The target was an RNA polymerase alpha subunit C-terminal domain-containing protein from Chitinophagaceae.

Target sequence: MDRYAPDIIHIQRSIAHFDLKKCQALAGWLAGHIQAMEIDKQLYKVSIEQLNLSTRALHVLRYNDIITIGQLLKKAVNWDDIKVLKGAGEKVLNEIKQKVDELRQTQ

Starting antibody Fv, numbered sequentially along each chain: VH: QVQLLESGAVLARPGTSVKISCKASGFTITNYAIHWVKQRPGQGLEWIGGNINSDGKTMYDPKFQGRVTITADTSTSTVFMELSSLRSEDTAVYYCAREFIRFLKYWGQGTLVTVSS VL: DIQMTQSPSSLSASVGDRVTITCKASQDINIFLSWYQQKPEKAPKSLIYYTNRLKDGVPSRFSGSGSGTDYTLTISSLQPEDFATYYCLQGYGYPFTFGGGTKVEIK

The two are predicted to dock like this:
């Protein structure tokens, strides 16, 4: 209970003066935030096959050990890491970029 | 912009077949699952089927298995649903919808199929 | 097949009321639940996906919650334009299955 990270302690101090209504509002927001994180966790486990990518794009991703949406999104944090995938030509890269962009919109 | 435009209303007789279309714009149809949803007058929504992966594999609700066929023509960006052996209970509005990762994100305007005995 | 039990089948409420609609799945659907609004003679309109994510343009008075088998759509302050039938959809497994719908009427 007393062993919080410095950033949590800062937040606790910042909200210490909130009345009950504000605390209830913040708790509601935080519950939704946590659930959004759990939703992302479930999406990360989904196979890249659910993206309905072309057979060529799927083979490129699998060849590079990317088989889940989570692995794809992690790799796509820096687009340069996607550009160097073995077997990826311009058409495949554009297809992957389109799907990553749409996935980012759902997060 | 993503749009799904369905074919016009159909009047059909029992025992015949109907083939309705869903023309897609704003995306490549082989890259997304297109689903079909039935709604009888005054009733709820009912999933019929759709393609479920990039291989073009289709899945159908068992209630429609054997009577429904979902196909696509990539050259015209059009998905089709054919329903055979029509019955009066097939009178309904039929929607096409594009899935994105487990939900039906975009919907066509619906096609009324009327089966009169 | 996953059965979705939606309740109530209809309700009447006044403008400004809090409205709650529930869907119960016959098995765990792991947050893959979406909500749709349908007005007479119109196509369904997506409101919420992945349990609690609002689609762009959906008013913030709409919210979703739930996990496992139990899911809820809430309208915090019902407005005249919210007259519609609402459906849940599980997208966890094929066949996708809708709830039976809830017709919301303003009294």
């Amino acid at each position: 209970m007393d062993r919080y990270a410095p950033d949590i302690i800062h937040i606790q101090r910042s909200i210490a003066h909130f009345d009950l209504k504000k605390c209830q509002a913040l708790a509601g927001w935080l519950a939704g935030h946590i659930q959004a994180m759990e939703i992302d966790k479930q999406l990360y486990k989904v196979s890249i096959e659910q993206l309905n990518l072309s057979t060529r794009a799927l083979h490129v991703l699998r060849y590079n050990d990317i088989i889940t949406i989570g692995q794809l999104l992690k790799k796509a944090v820096n687009w340069d890491d996607i550009k160097v995938l073995k077997g990826a030509g311009e058409k495949v890269l554009n297809e992957i970029k389109q799907k990553v962009d749409e996935l980012r919109q759902t997060q | 912009q993503v749009q799904l435009l369905e074919s016009g209303a159909v009047l059909a007789r029992p025992g015949t077949s109907v083939k309705i279309s869903c023309k897609a714009s704003g995306f490549t149809i082989t890259n997304y699952a297109i689903h079909w949803v039935k709604q009888r007058p005054g009733q709820g929504l009912e999933w019929i089927g759709g393609n479920i992966n990039s291989d073009g594999k289709t899945m159908y609700d068992p209630k429609f298995q054997g009577r429904v066929t979902i196909t696509a023509d990539t050259s015209t960006s059009t998905v089709f649903m054919e329903l055979s052996s029509l019955r009066s209970e097939d009178t309904a509005v039929y929607y096409c919808a594009r899935e994105f990762i487990r939900f039906l994100k975009y919907w066509g305007q619906g096609t009324l199929v009327t089966v009169s005995s | 097949d996953i059965q979705m039990t939606q309740s109530p089948s209809s309700l009447s409420a006044s403008v400004g009321d809090r409205v709650t609609i529930t869907c119960k799945a016959s098995q765990d659907i792991n947050i893959f639940l979406s909500w749709y609004q349908q007005k007479p003679e119109k196509a369904p309109k997506s409101l919420i996906y992945y349990t609690n994510r609002l689609k762009d343009g959906v008013p913030s008075r709409f919210s979703g919650s739930g996990s496992g088998t139990d899911y809820t759509l809430t309208i915090s302050s019902l407005q005249p334009e919210d007259f519609a039938t609402y459906y849940c959809l599980q997208g966890y497994g094929y066949p996708f299955t809708f709830g039976g719908g809830t017709k919301v009427e303003i009294k």

All structures were computed rather than measured, and every change in binding reflects how a prediction judged that variant's interface.

The first design carried VL T51Y in CDR-L2, where the threonine only grazed target Gln35 and Ile39. It was predicted to bind more weakly than its parent, the starting Fv, and was dropped. The tyrosine just brushed target Gln42, and although VL Phe32 gained contact with target Gln50, VL Ile31 lost its packing against target Ile39. The large ring probably disturbed the neighboring loop's fit against this helix while adding little of its own.

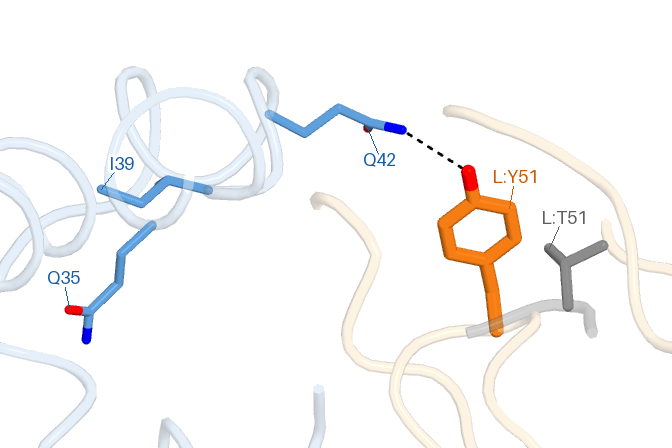
VL T51Y beside target Gln35, Ile39 and Gln42, with the old side chain in gray, the new one in orange and the target residues in blue. Throughout, dashed lines are the polar contacts of just the one model drawn; the text counts only contacts that most of the models share.

VL N30H replaced a CDR-L1 asparagine that had no lasting contact with the target. Predicted binding was essentially unchanged, and the parent was retained. The histidine found no steady partner either, so this position seemed to lie outside the working interface.

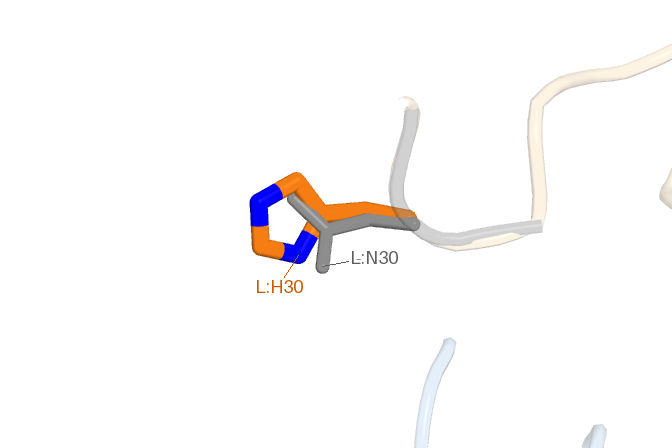
VL N30H, with the old binder overlaid on the new pose and no target residue near enough to be drawn.

In CDR-H3, VH F100R exchanged a ring that lay against target Glu102, Leu103 and Thr106 for a long, positively charged side chain. The design came out level with the parent in the prediction and was not kept. The arginine hydrogen-bonded to the backbone of target Glu102 and Gln105 and rested against both, as well as Thr106 and Gln107. However, VH Tyr32 lost its hydrogen bond to target Glu102, and VL Tyr49 and Arg53 let go of target Thr106. The gains and losses apparently canceled.

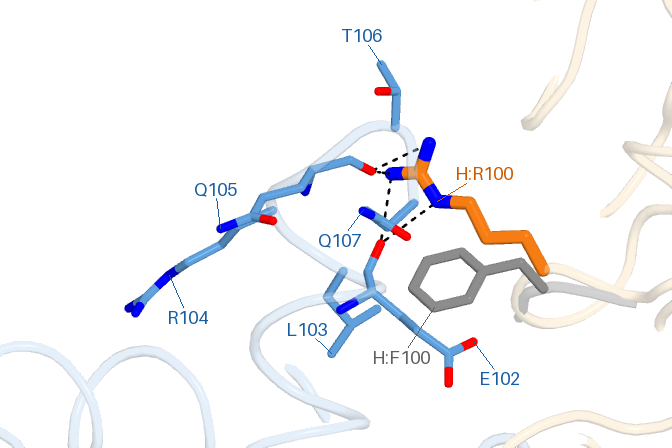
VH F100R with target Glu102, Leu103, Arg104, Gln105, Thr106 and Gln107, the old binder overlaid on the new pose.

The next mutation was VL R53W. This CDR-L2 arginine formed a salt bridge with target Asp40 and hydrogen bonds to the backbone of target Ala36 and Thr106. Predicted binding was far weaker, and the mutation was discarded. The complex could no longer be placed with confidence, so the tryptophan's contacts were unknown. The arginine had reached two target helices at once, and a rigid, uncharged ring was unlikely to replace either its charge or its several hydrogen-bond donors.

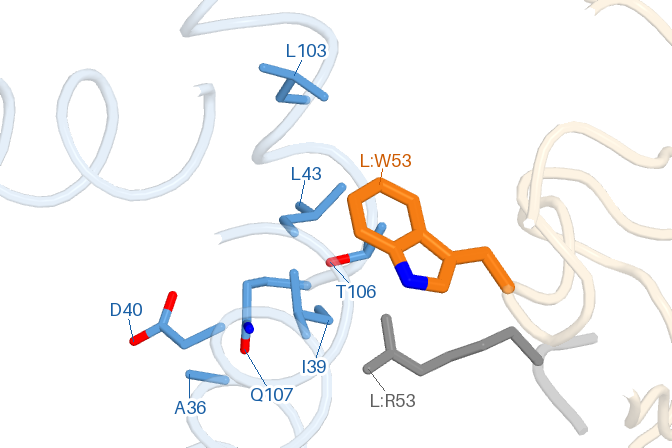
VL R53W with target Ala36, Ile39, Asp40, Leu43, Leu103, Thr106 and Gln107.

VH Y32M altered a CDR-H1 tyrosine that packed against target Lys99 and Glu102 and hydrogen-bonded to the latter. This design was predicted to bind far more tightly and became the parent. The methionine lay against target Gln98 instead. In CDR-H2, VH Ile52 now met target Asn52 and VH Asn53 bonded to the backbone of target Leu53, while VH Arg98 gained a hydrogen bond to target Gln107. VH Phe100, VL Tyr49 and VL Arg53 all lost contact with target Thr106. The slimmer, flexible side chain may have let VH settle more comfortably against the helix and the nearby loop, which would have outweighed the tyrosine's hydrogen bond.

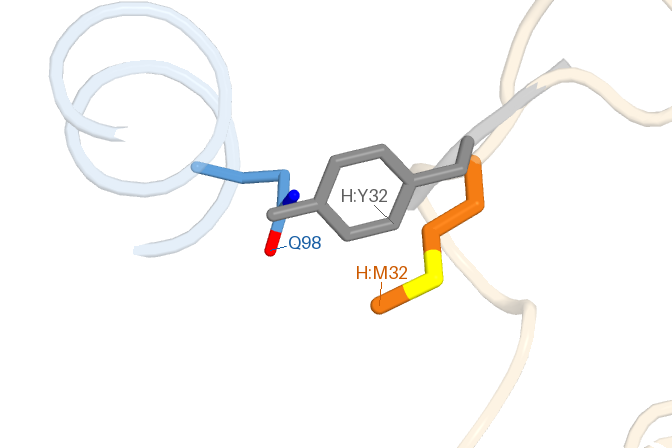
VH Y32M beside target Gln98, with the old binder overlaid on the new pose.

VL Y49R changed a framework tyrosine that, in the new parent, rested against target Gln105. The result was a poorer predicted binder and was set aside. The arginine still touched Gln105, and VH Asn31 gained a hydrogen bond to target Gln98, but VH Ile52 came away from target Asn52. These contacts did not clearly explain the decline. Possibly a flat ring suited the end of the helix better than a flexible chain whose charge found no partner.

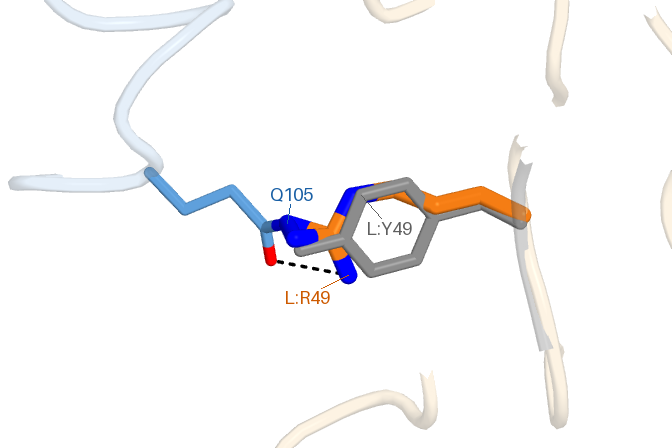
VL Y49R beside target Gln105.

Another design combined the reversion VH M32Y with VL I31N. The methionine had packed against target Gln98, and the CDR-L1 isoleucine against target Ile39, Gln42 and Leu43. The pair fell far behind in the prediction, so neither mutation was carried forward. The restored tyrosine returned to target Lys99 and Glu102, the asparagine made no stable contact, and the binder shifted on the target. VH Thr28 and Asn31 gained hydrogen bonds to target Gln98, and VH Ile52 traded its packing on target Asn52 for a backbone bond. The bonds from VH Asn53 and Arg98 that had arrived with the methionine disappeared. A polar asparagine was plausibly a poor match for a largely hydrophobic patch, but undoing the earlier gain could alone have accounted for much of the loss.

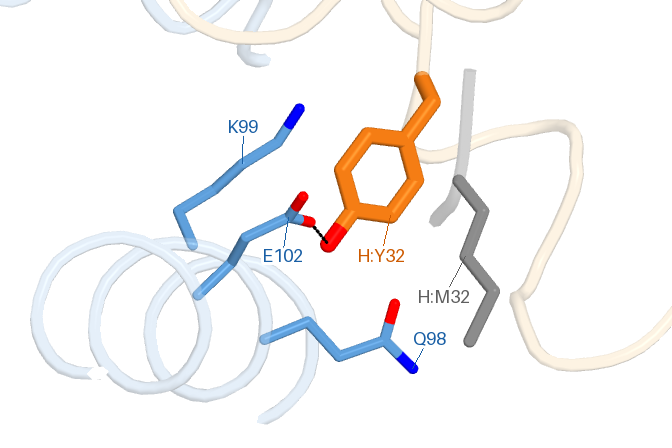
VH M32Y with target Gln98, Lys99 and Glu102.

VH Y106F removed the hydroxyl from a CDR-H3 tyrosine that hydrogen-bonded to the backbone of target Gln107. There was no appreciable change in predicted binding, and the parent stayed. The phenylalanine only skimmed Gln107, and VH Arg98 also lost its bond to that residue. Hydrogen bonds to the target's exposed, probably mobile terminus seemed to be worth little.

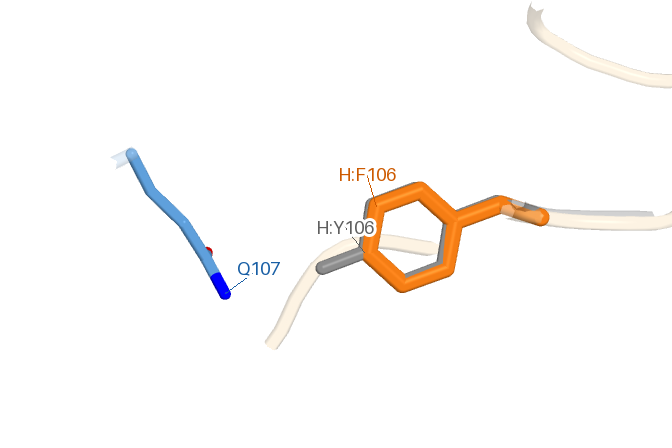
VH Y106F beside target Gln107.

VH I101V and R102P were introduced together in CDR-H3. The isoleucine had packed against target Leu51, Lys99, Glu102 and Leu103, while the arginine lay along target Gln50 and hydrogen-bonded to its backbone, its side chain and target Asn52. This design was expected to be a weaker binder and was not pursued. The valine kept Leu51 and Lys99 and made a backbone hydrogen bond to Glu102, but no longer reached Leu103. The proline had no persistent contact. VL Tyr92 picked up target Gln50, whereas VH Arg98 lost its salt bridge to target Glu102. Reduced hydrophobic packing, lost polar contacts or a loop stiffened by proline could each have contributed, and the design did not separate them.

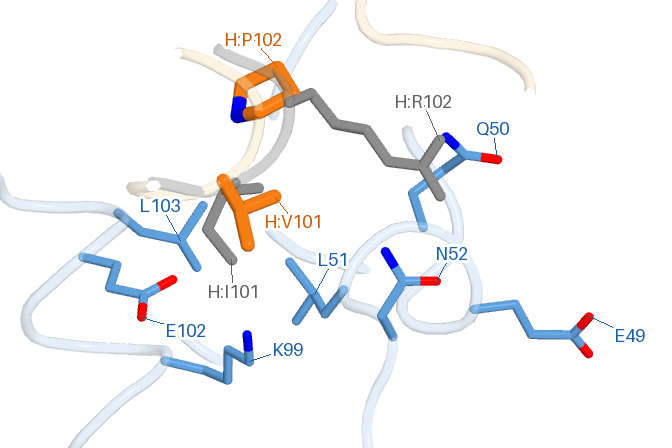
VH I101V and R102P with target Glu49, Gln50, Leu51, Asn52, Lys99, Glu102 and Leu103.

VH F100L was then paired with VL N52G. In the parent, the phenylalanine lay against target Glu102 and Gln107, and the CDR-L2 asparagine against target Ile39. The combination was predicted to bind more tightly, and both mutations passed into the new parent. The leucine packed against target Glu102 and Thr106, while the glycine only lightly touched target Gln35 and Ile39. VH Ile101 also reached target Thr106, VL Tyr49 bonded to that residue's backbone, and VH Asn31 exchanged packing on target Glu95 for a hydrogen bond to target Gln98. VH Arg98 and Lys105 lost their bonds to target Gln107 and Gln105, respectively. Smaller side chains may have allowed a closer fit around Thr106, though neither mutation could be credited alone.

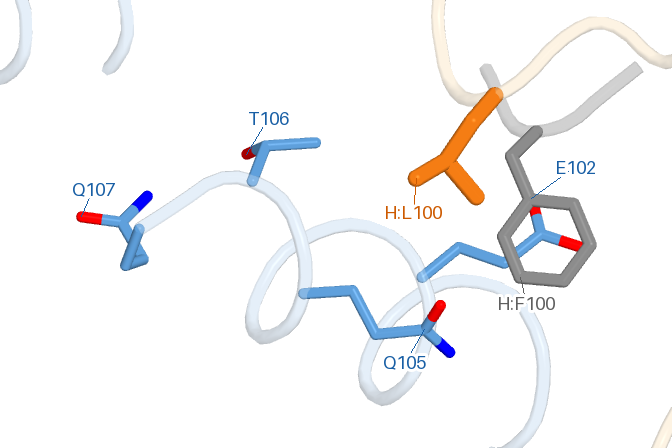
VH F100L with target Glu102, Gln105, Thr106 and Gln107.

The following design carried VH T28N and I101D. The CDR-H1 threonine made no consistent contact, while the isoleucine sat against target Leu51, Glu102, Leu103 and Thr106. Predicted binding was much weaker, and the parent was kept. No reliable pose emerged from which to read new contacts. The aspartate was the likelier cause, since it would have put a negative charge against leucines and beside a glutamate, but it was not tested separately.

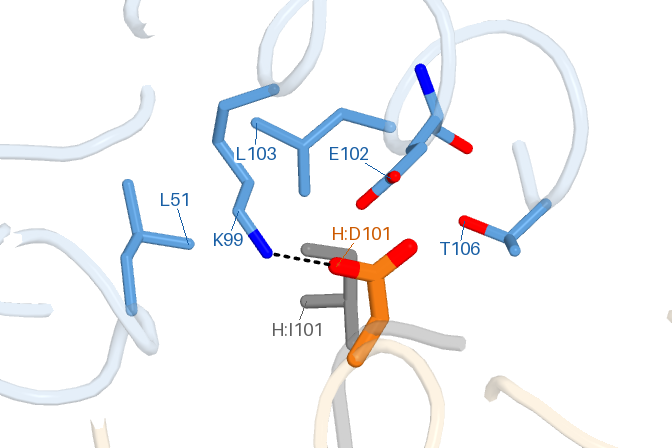
VH I101D with target Leu51, Lys99, Glu102, Leu103 and Thr106.

In CDR-H2, VH D55Y replaced an aspartate that touched target Ser54 and hydrogen-bonded to the backbone of target Thr55. The design was about as good a predicted binder as the parent, which remained in place. The tyrosine kept the Ser54 contact without the hydrogen bond, and VL Tyr92 lost its backbone bond to target Gln50. This edge of the interface evidently had room for a ring but offered no net reward for it.

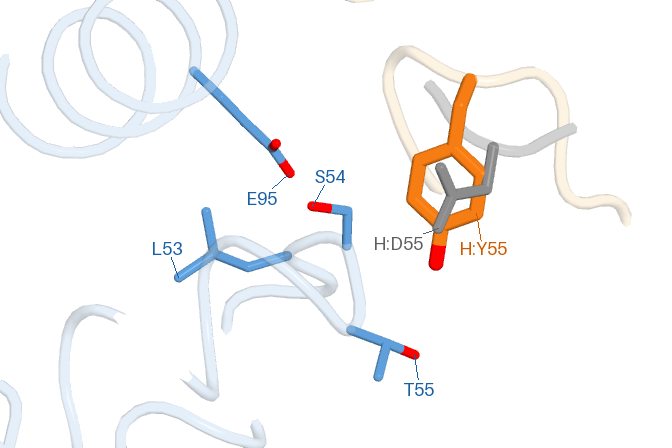
VH D55Y with target Leu53, Ser54, Thr55 and Glu95.

VH R102K and VL Y49F made a conservative pair. The arginine had bonded to target Gln50 and Asn52, and the tyrosine had packed against target Thr106 and bonded to its backbone. The prediction put the design on a par with the parent, and it was not adopted. The lysine still packed against and hydrogen-bonded to Gln50, and the phenylalanine stayed on Thr106. The arginine's other bonds and the tyrosine's bond were gone, as were VL Tyr92's bond to target Gln50 and VH Asn31's packing on target Gln98. A long basic side chain and an aromatic ring apparently supplied most of what these positions needed.

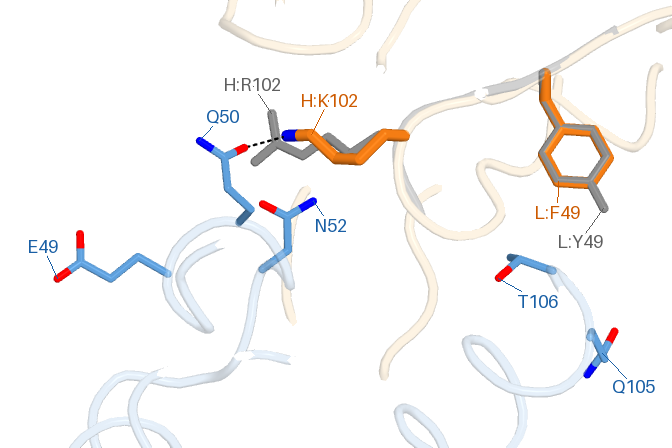
VH R102K and VL Y49F with target Glu49, Gln50, Asn52, Gln105 and Thr106.

VH D55E lengthened the aspartate that contacted target Ser54 and the Thr55 backbone, preserving its charge. Predicted binding held steady, and the parent was unchanged. Like the tyrosine before it, the glutamate touched Ser54 but missed the hydrogen bond, and VL Arg53 lost its packing against target Ile39. Together, the two substitutions suggested that the bond to Thr55 was dispensable.

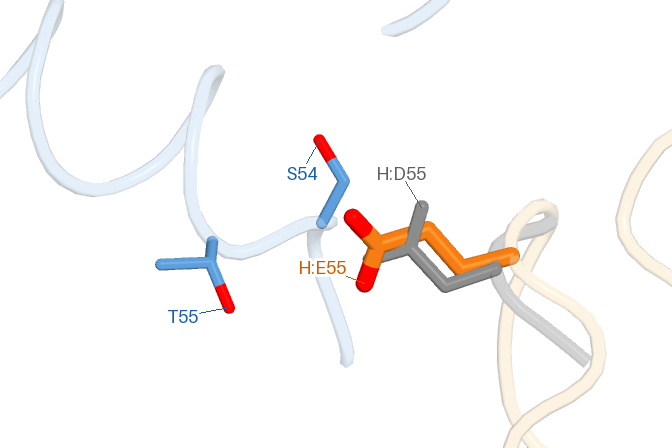
VH D55E with target Ser54 and Thr55.

VL F32R replaced a CDR-L1 phenylalanine that packed against target Leu43 and Val46. The design was predicted to bind far more weakly and was rejected. The arginine found no stable partner, and the pose moved. VH Ile101 lost target Thr106, and VH Arg102 lost side-chain hydrogen bonds to target Gln50 and Asn52. A charged group probably could not substitute for the ring on this hydrophobic surface, and the disruption appeared to spread to CDR-H3.

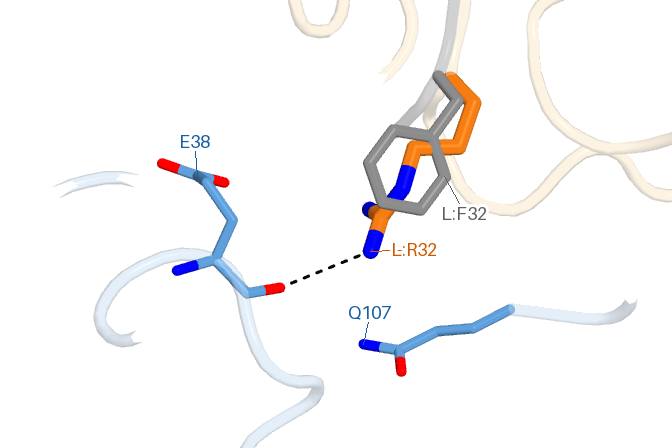
VL F32R with target Glu38 and Gln107, the old binder overlaid on the new pose.

The best design overall carried VH Y32M, VH F100L and VL N52G. It had a confidently modeled interface and was predicted to bind far more tightly than the starting Fv.

Final sequence: VH: QVQLLESGAVLARPGTSVKISCKASGFTITNMAIHWVKQRPGQGLEWIGGNINSDGKTMYDPKFQGRVTITADTSTSTVFMELSSLRSEDTAVYYCARELIRFLKYWGQGTLVTVSS VL: DIQMTQSPSSLSASVGDRVTITCKASQDINIFLSWYQQKPEKAPKSLIYYTGRLKDGVPSRFSGSGSGTDYTLTISSLQPEDFATYYCLQGYGYPFTFGGGTKVEIK

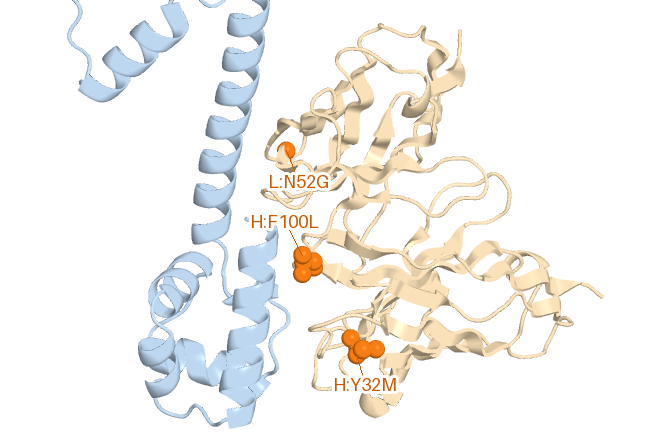
The whole final complex, with the target in pale blue, the binder in pale orange and the side chains that differ from the start as orange spheres.

The predictions favored a binder that covered the target's hydrophobic surfaces with nonpolar side chains: isoleucine at VH 101 against target Leu51 and Leu103, phenylalanine at VL 32 against target Leu43 and Val46, and probably isoleucine at VL 31 beside target Gln42 and Leu43. Around these, they favored arginine at VL 53 facing target Asp40, arginine or lysine at VH 102 facing target Gln50, and an aromatic ring at VL 49 against target Thr106. VH Arg98 also formed a salt bridge with target Glu102 in the best design, though it was never varied. The clearest gain came from methionine in place of tyrosine at VH 32, and leucine at VH 100 with glycine at VL 52 helped as a pair.

The changes to avoid were charge at VL 32 or VL 49, bulky rings at VL 51 or VL 53 and, on the evidence of paired mutations, aspartate at VH 101 or valine there with proline at VH 102. The substitutions tried at VL 30, VH 55 and VH 106 made little difference. Overall, the predictions rewarded close nonpolar fit flanked by well-placed basic residues more than additional hydrogen bonds at the rim.